The binder in this study covered a largely helical surface of the regulatory protein RecX from Flavobacteriales. Along one helix, a phenylalanine and a pair of tyrosines lay among charged and polar side chains, and a neighbouring patch offered acidic groups and another tyrosine. The structures and outcomes described here all came from computer prediction, and none was measured at the bench.

The target sequence: MKNKLSYNELKFKMQYFCSYQERCHYEVLNKINSYNATYDEKESLITELINEDYLNETRFAKSFSRGKFKFKNWGRNRIKLELKRRRLSDINIKLGLSELDEKDYEEKFCNLFQRINNKYKNLNIMIRKKKIFDYLVYRGWEKDKIFKKINELQ

The starting sequence of the 71-residue minibinder: VPEFNLEDVKKLMTPEQYEIFKKKYAEFMRELREQAGSADPLTPREANAKPRDFLREVQAELGVFPDDDDD

Predicted complex (target, then binder):
């Protein structure tokens, strides 16, 4: 059971939450809902956080896309799916994905493909192709791109 | 430039965390006062970013609050 916070205490807690890492509206509203705030307090608080630039949906989408691409090796399909799950608008998802440089995107795909192919080098070729495909599709890489590389294997 | 109410902040931290916050906040406020007196005042957008940057620096040392959620 959570202790009730005053509006100003909750506001500071949300400012701190948003400053730790970029947050989207969906995430912050869920966090506020975990406290015993009134509807009016919640509406006022999210508005203040936006006005004070603690929250920005476009900034979140861009930061999320760069981070997941760089550190989790996600392709565009997985990034888009996770942004949709967080209720971002189509415009903000497009802006977030635009942060990914096409040369960097292709380079990461080829390096990741080669790494996974080497990991399974000793497996039967049909099993290896399936493991590569499943690994990359799950991380959101485009199926046509995967098939093209897989068909180049012996 | 928005200020943080130290009495509210104190209630949300351990005494050790609060001492660190208070020290960093005093330095932050001193820097803001110096900037306000300079020939190059901050734009409203730059000023709005300063509290967020400060809290990010605080978190690098203090970490997150004891969270009520079990995420």
């Amino acid at each position: 059971m959570k202790n009730k916070l005053s509006y100003n205490e909750l506001k500071f807690k949300m400012q701190y939450f948003c400053s730790y890492q970029e947050r989207c509206h969906y995430e912050v509203l869920n966090k506020i809902n975990s406290y015993n705030a009134t509807y009016d307090e919640k509406e006022s608080l999210i508005t203040e956080l936006i006005n004070e630039d603690y929250l920005n949906e476009t900034r979140f989408a861009k930061s999320f896309s760069r981070g997941k691409f760089k550190f989790k090796n996600w392709g565009r399909n997985r990034i888009k799916l996770e942004l949709k799950r967080r209720r971002l608008s189509d415009i903000n998802i497009k802006l977030g994905l635009s942060e990914l440089d096409e040369k960097d995107y292709e380079e990461k795909f080829c390096n990741l493909f080669q790494r996974i192919n080497n990991k399974y080098k000793n497996l039967n070729i049909m099993i290896r192709k399936k493991k590569i495909f499943d690994y990359l599709v799950y991380r959101g890489w485009e199926k046509d791109k995967i098939f093209k590389k897989i068909n180049e294997l012996q | 430039v928005p200020e943080f109410n130290l009495e509210d902040v104190k209630k949300l931290m351990t005494p050790e965390q609060y001492e660190i916050f208070k020290k960093k906040y005093a330095e932050f406020m001193r820097e803001l006062r110096e900037q306000a007196g300079s020939a190059d005042p901050l734009t409203p957008r730059e000023a709005n970013a300063k509290p967020r940057d400060f809290l990010r620096e605080v978190q690098a040392e203090l970490g997150v609050f004891p969270d009520d959620d079990d995420d």

At the outset, binder residues F4, V9, L12, M13 and F21 gathered around target F12. The binder's third helix laid L55 and Q59 along the target stretch from F12 to Y20, while its R52 formed a salt bridge with target D53. The loop after that helix brought binder F65 against target F12, K13 and Y16.

The first design combined N48->F, in the third helix, with V64->P, in the following loop. N48 had only grazed target N51 and E52, and V64 had been just as loosely associated with target Y16 and Y20. The pair was predicted to strengthen binding, and this became the best design so far. F48 rested against target E52, while P64 made no lasting contact. A broad ring can cover the nonpolar stem of a glutamate, and proline may have stiffened the loop, but their contributions could not be separated.

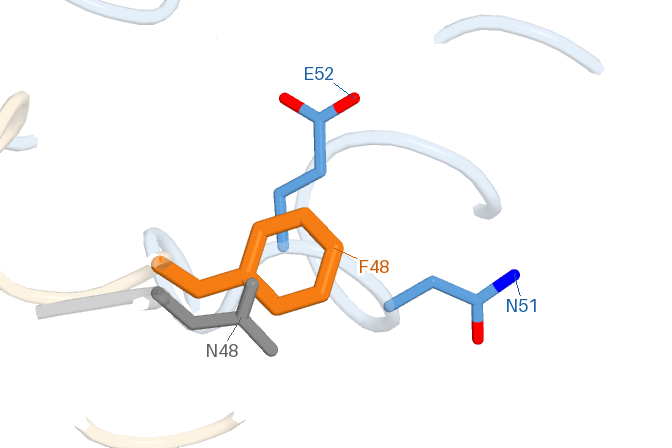
N48->F beside target N51 and E52, with the old side chain in gray, the new one in orange and target residues in blue. Throughout, dashed lines are the polar contacts of just the one model drawn; the text goes by what most predictions agree on, which may be fewer bonds.

Q59->Y, also in the third helix, replaced a glutamine that lay against target Y16 and Y20 and hydrogen-bonded to the backbone of Y16. Computed binding went up, and the mutation was carried forward. Y59 gave up the hydrogen bond but stayed against both tyrosines, whose rings probably favored an aromatic partner. Nearby, binder R56 gained a hydrogen bond to the backbone of target S19.

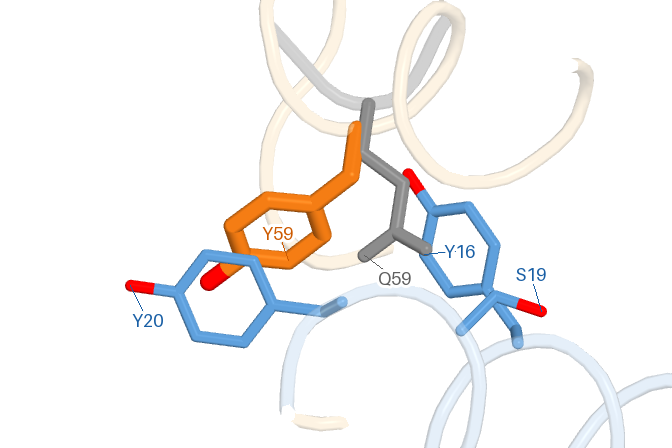
Q59->Y with target Y16, S19 and Y20.

In the second helix, F21->K changed a ring that leaned on target F12. This design ranked far lower than the best so far. The prediction no longer settled on a reliable placement for the binder. Lysine probably brought a charge into a nonpolar cluster, where it would be costly to strip of water, and the binder's own fold may have suffered too.

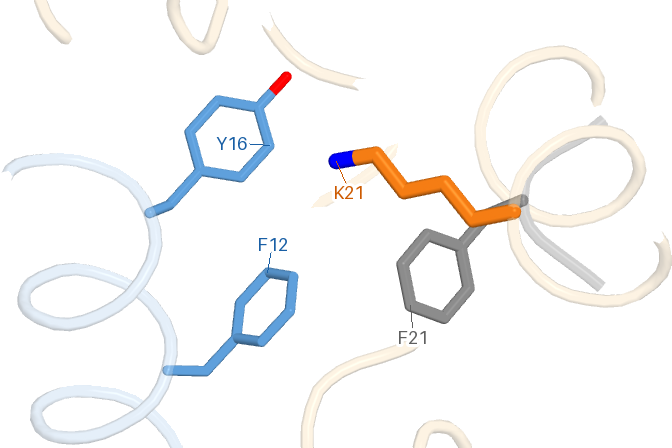
F21->K with target F12 and Y16.

V58->I and Y59->H were made together in the third helix, where V58 touched target Y16 and Y59 touched target Y16 and Y20. The ranking stayed about level, so the earlier design was kept. Both new residues retained their predecessors' partners. Isoleucine is a modest extension of valine and histidine still offers a flat ring, which may explain the tolerance, although opposing effects could have cancelled.

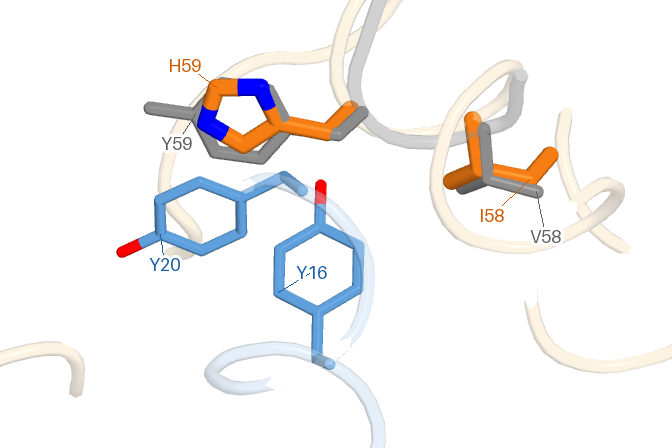
Y59->H and V58->I with target Y16 and Y20.

The next design paired F4->V, near the binder's N terminus, with R56->L, in the third helix. F4 had lain against target F12 and Q15, and R56 had supplied the hydrogen bond to the backbone of target S19. These mutations were expected to hurt. The shorter V4 scarcely reached F12, and L56, whose side chain cannot form a hydrogen bond, lay against target Y20 instead. Either loss could have been responsible.

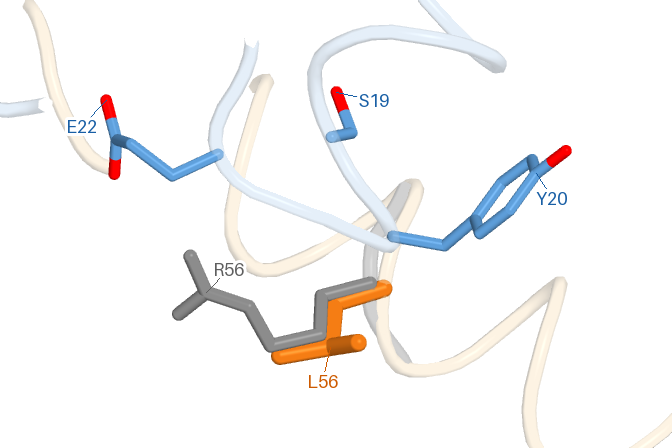
R56->L with target S19, Y20 and E22.

E3->A altered a loop residue with no regular partner on the target, and came with R52->W in the third helix. R52 had touched target S19 and Y54 and held target D53 by both a salt bridge and a backbone hydrogen bond, despite the like charge of target R59 nearby. Computed binding fell sharply. W52 touched target S19, Y54 and R59 but lost both bonds to D53, and A3 remained clear of the target. The lost polar pairing was the likelier cause, though neither mutation was tried alone.

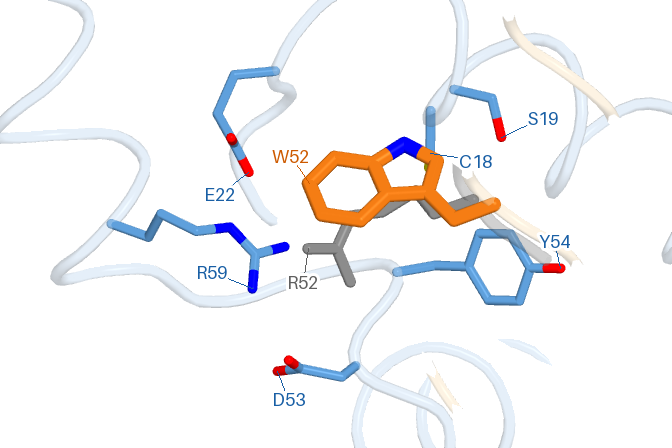
R52->W with target S19, D53, Y54 and R59.

F21->W enlarged the binder ring next to target F12, while R56->Q replaced the arginine bonded to the backbone of target S19. Together they were predicted to weaken binding greatly. Q56 preserved the hydrogen bond, but W21 made only glancing contact with F12. Taken with the lysine result, this suggested that position 21 needed a nonpolar group of the right size and shape, although the loss of arginine's charge could also have mattered.

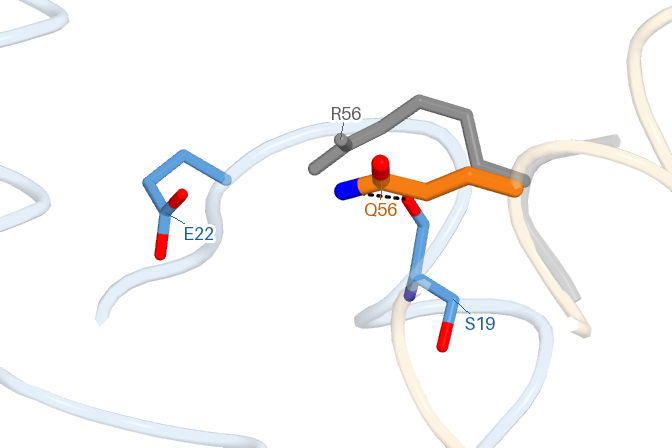
R56->Q with target S19 and E22.

L62->Y, late in the third helix, was combined with F65->L in the loop beyond it. L62 had brushed target Y16, and F65 had spanned target F12 and Y16. The design ranked well below the best so far. Y62 found no steady partner, whereas L65 touched target F12, K13 and Y16. The contacts did not explain so large a drop, though a bulky tyrosine or a branched leucine may have fitted poorly.

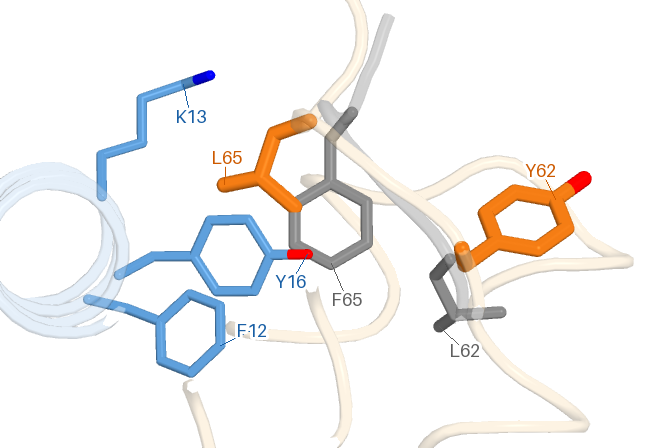
F65->L and L62->Y with target F12, K13 and Y16.

Both F65->P and D67->G fell in that same loop, one removing the ring between target F12 and Y16 and the other an aspartate with no persistent contact. Computed binding went down. P65 reached only Y16, and G67 stayed uninvolved. Proline was probably too compact to span the target rings, and both mutations could have changed the loop's shape.

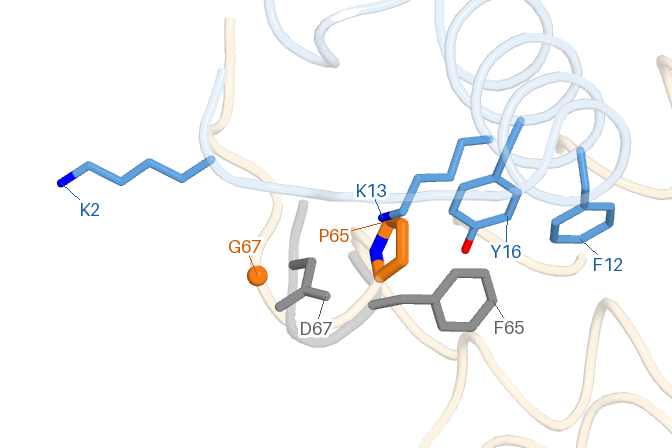
F65->P and D67->G with target K2, F12, K13 and Y16.

Another design joined R56->Y to F65->G, again changing the binder's hydrogen-bond donor to target S19 and its ring against target F12 and Y16. This combination was predicted to weaken binding. Y56 lay against target Y20 without the hydrogen bond, and G65 kept just a trace of contact with Y16. Binder D68 gained a salt bridge to target K31, but that apparently did not offset the lost bond and nonpolar cover.

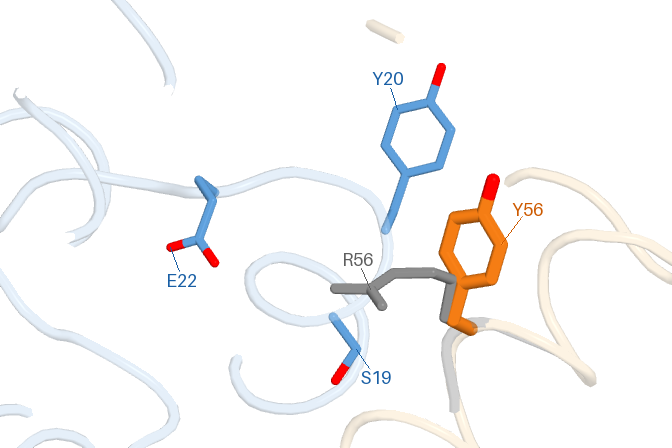
R56->Y with target S19, Y20 and E22.

L12->N and L55->M changed leucines in the first and third helices. L12 had nestled among target E9, F12 and K13, and L55 among target F12, Q15, Y16 and S19. The pair was expected to hurt badly. The binder adopted a different pose, with N12 making no consistent contact and M55 touching target Y20. Both leucines had bordered target F12, so replacing them probably loosened the middle of the interface, but this design could not apportion the blame.

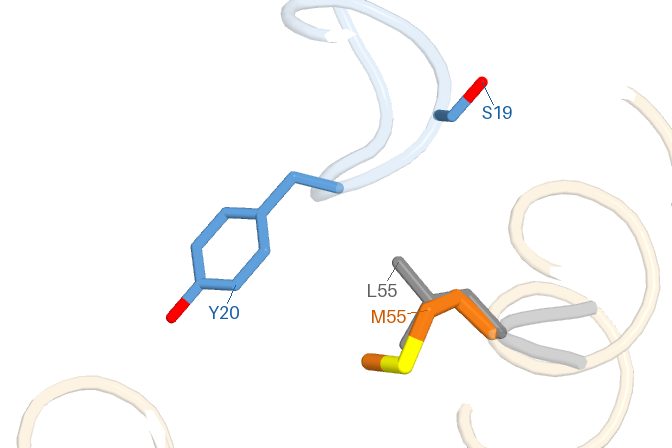
L55->M with target S19 and Y20, the old binder laid onto the new pose.

F65->M, made alone, exchanged the loop's ring against target F12 and Y16 for a flexible nonpolar chain. Computed binding was essentially unchanged, and F65 was retained. M65 reached both target rings as well as target K13, so an aromatic side chain was apparently not required here. Reach and adaptable shape may have mattered more: the designs with proline, glycine or branched leucine had all ranked lower, although each carried a second mutation.

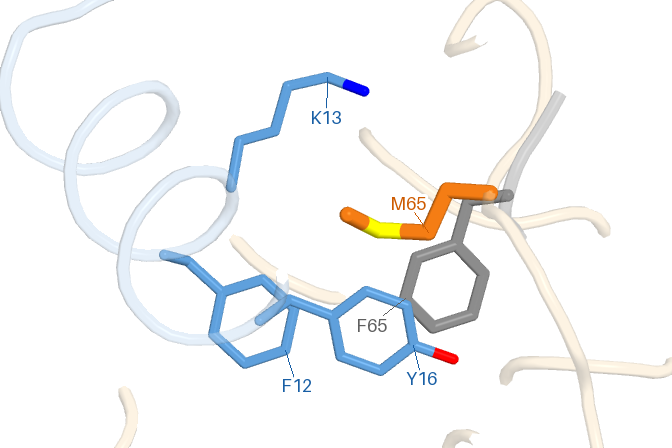
F65->M with target F12, K13 and Y16.

D8->R, in the first helix, accompanied P51->L, in the third. D8 had sat against target N8 and E9, while P51 had lightly touched target Y54. The ranking dropped steeply. No dependable binding mode emerged, so the new contacts could not be read. Arginine might have seemed a natural partner for target E9, but its bulk, or a change in the third helix on losing proline, may have outweighed any attraction.

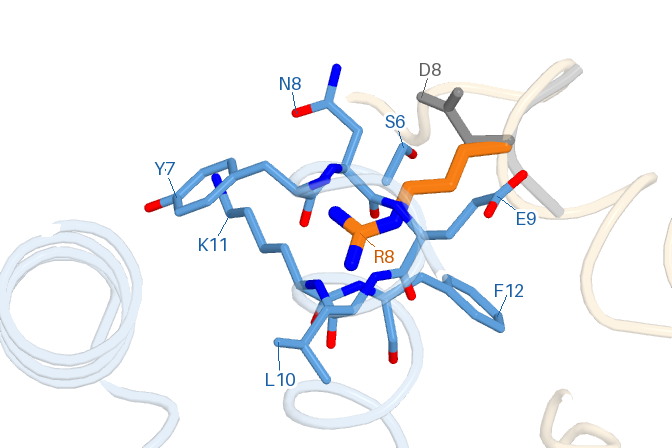
D8->R near target N8, E9 and F12, the variant laid onto the earlier design's pose.

V9->E replaced a small first-helix side chain that rested on target F12. It was predicted to weaken binding severely. The binder could no longer be positioned with confidence. A carboxylate is a poor match for the nonpolar surface of phenylalanine, and here it may also have been repelled by nearby target E9.

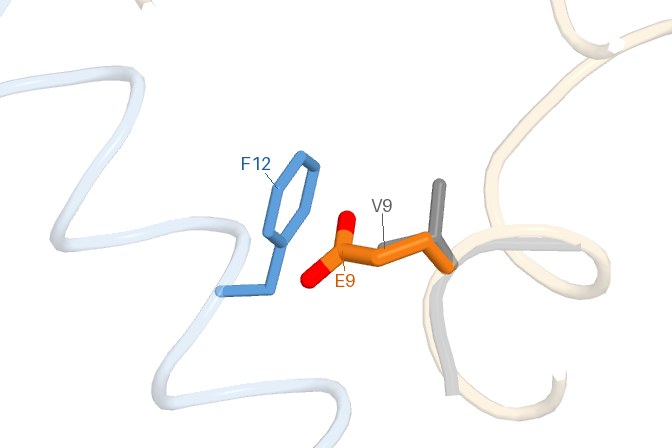
V9->E with target F12, the variant laid onto the earlier design's pose.

L12->N was then made by itself, changing the binder leucine that lay among target E9, F12 and K13. Computed binding went down a long way. The prediction offered no trustworthy arrangement of the complex, showing that this mutation was damaging even with binder L55 intact. Asparagine is close to leucine in size, but its polar amide probably could not stand in for hydrocarbon against the target ring and the stems of its charged neighbours.

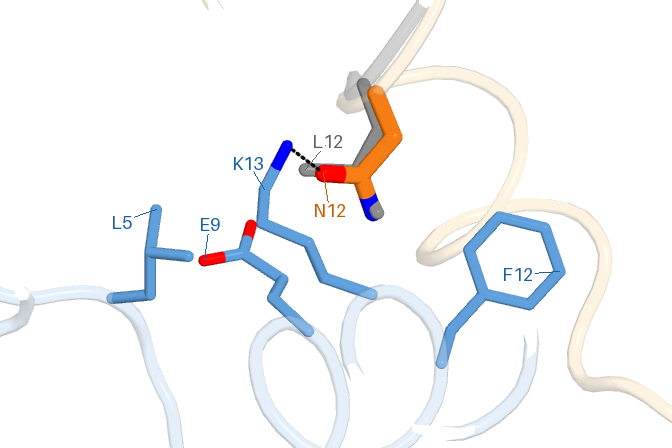
L12->N with target L5, E9, F12 and K13.

R45->K and L62->V both lay in the third helix, where R45 had no stable contact with the target and L62 skimmed target Y16. The pair was expected to help and gave a new best design so far. Neither new residue added a contact, but in the following loop, binder F65 now touched target K13 and binder D67 formed a salt bridge with it. A smaller residue at position 62 may have let the loop settle, consistent with the lower rank of the design carrying tyrosine there, though a role for K45 could not be excluded.

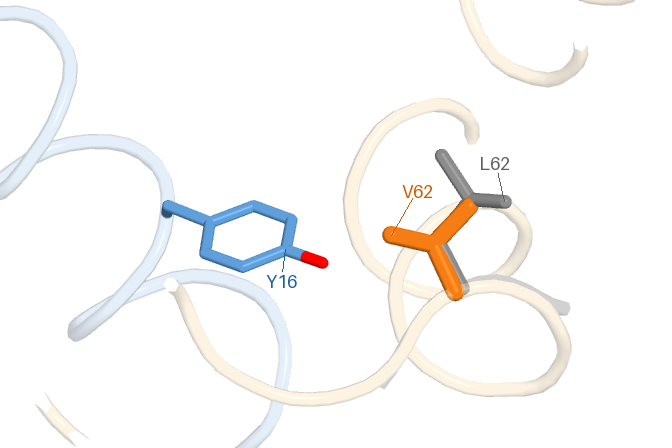
L62->V with target Y16.

That design was the best overall. It carried R45->K, N48->F, Q59->Y, L62->V and V64->P, ranked far higher than the start, and had a confidently predicted interface.

Its sequence: VPEFNLEDVKKLMTPEQYEIFKKKYAEFMRELREQAGSADPLTPKEAFAKPRDFLREVYAEVGPFPDDDDD

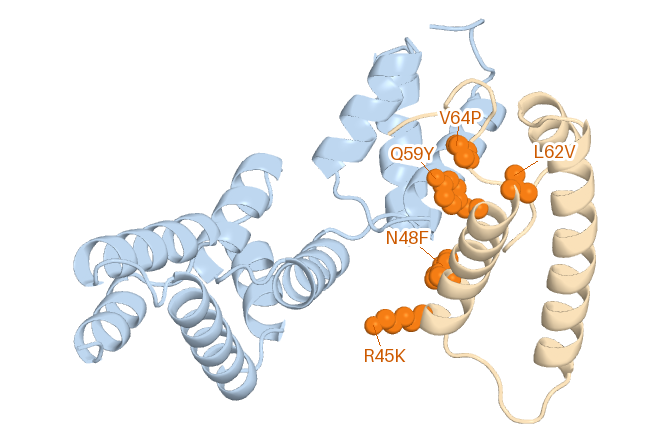
The whole final complex, with the target in pale blue, the binder in pale orange and side chains that differ from the start as orange spheres.

Above all, the predictions favored a nonpolar enclosure for target F12, built from binder F4, V9, L12, F21 and L55, with the clearest evidence at positions 9, 12 and 21. Target Y16 and Y20 suited a ring at binder position 59, and phenylalanine or methionine at position 65 spanned target F12 and Y16. Around this centre, the favored design kept R52 paired with target D53 and R56 bonded to the backbone of target S19, laid F48 over target E52 and D53, and set binder D67 and D68 against target K13 and K31. The predictions argued most firmly against charged or polar side chains facing target F12. More tentatively, since the evidence came from paired mutations, they disfavored replacing binder R52 or R56, shortening the side chains at positions 4 and 65, and adding bulk at positions 21 and 62.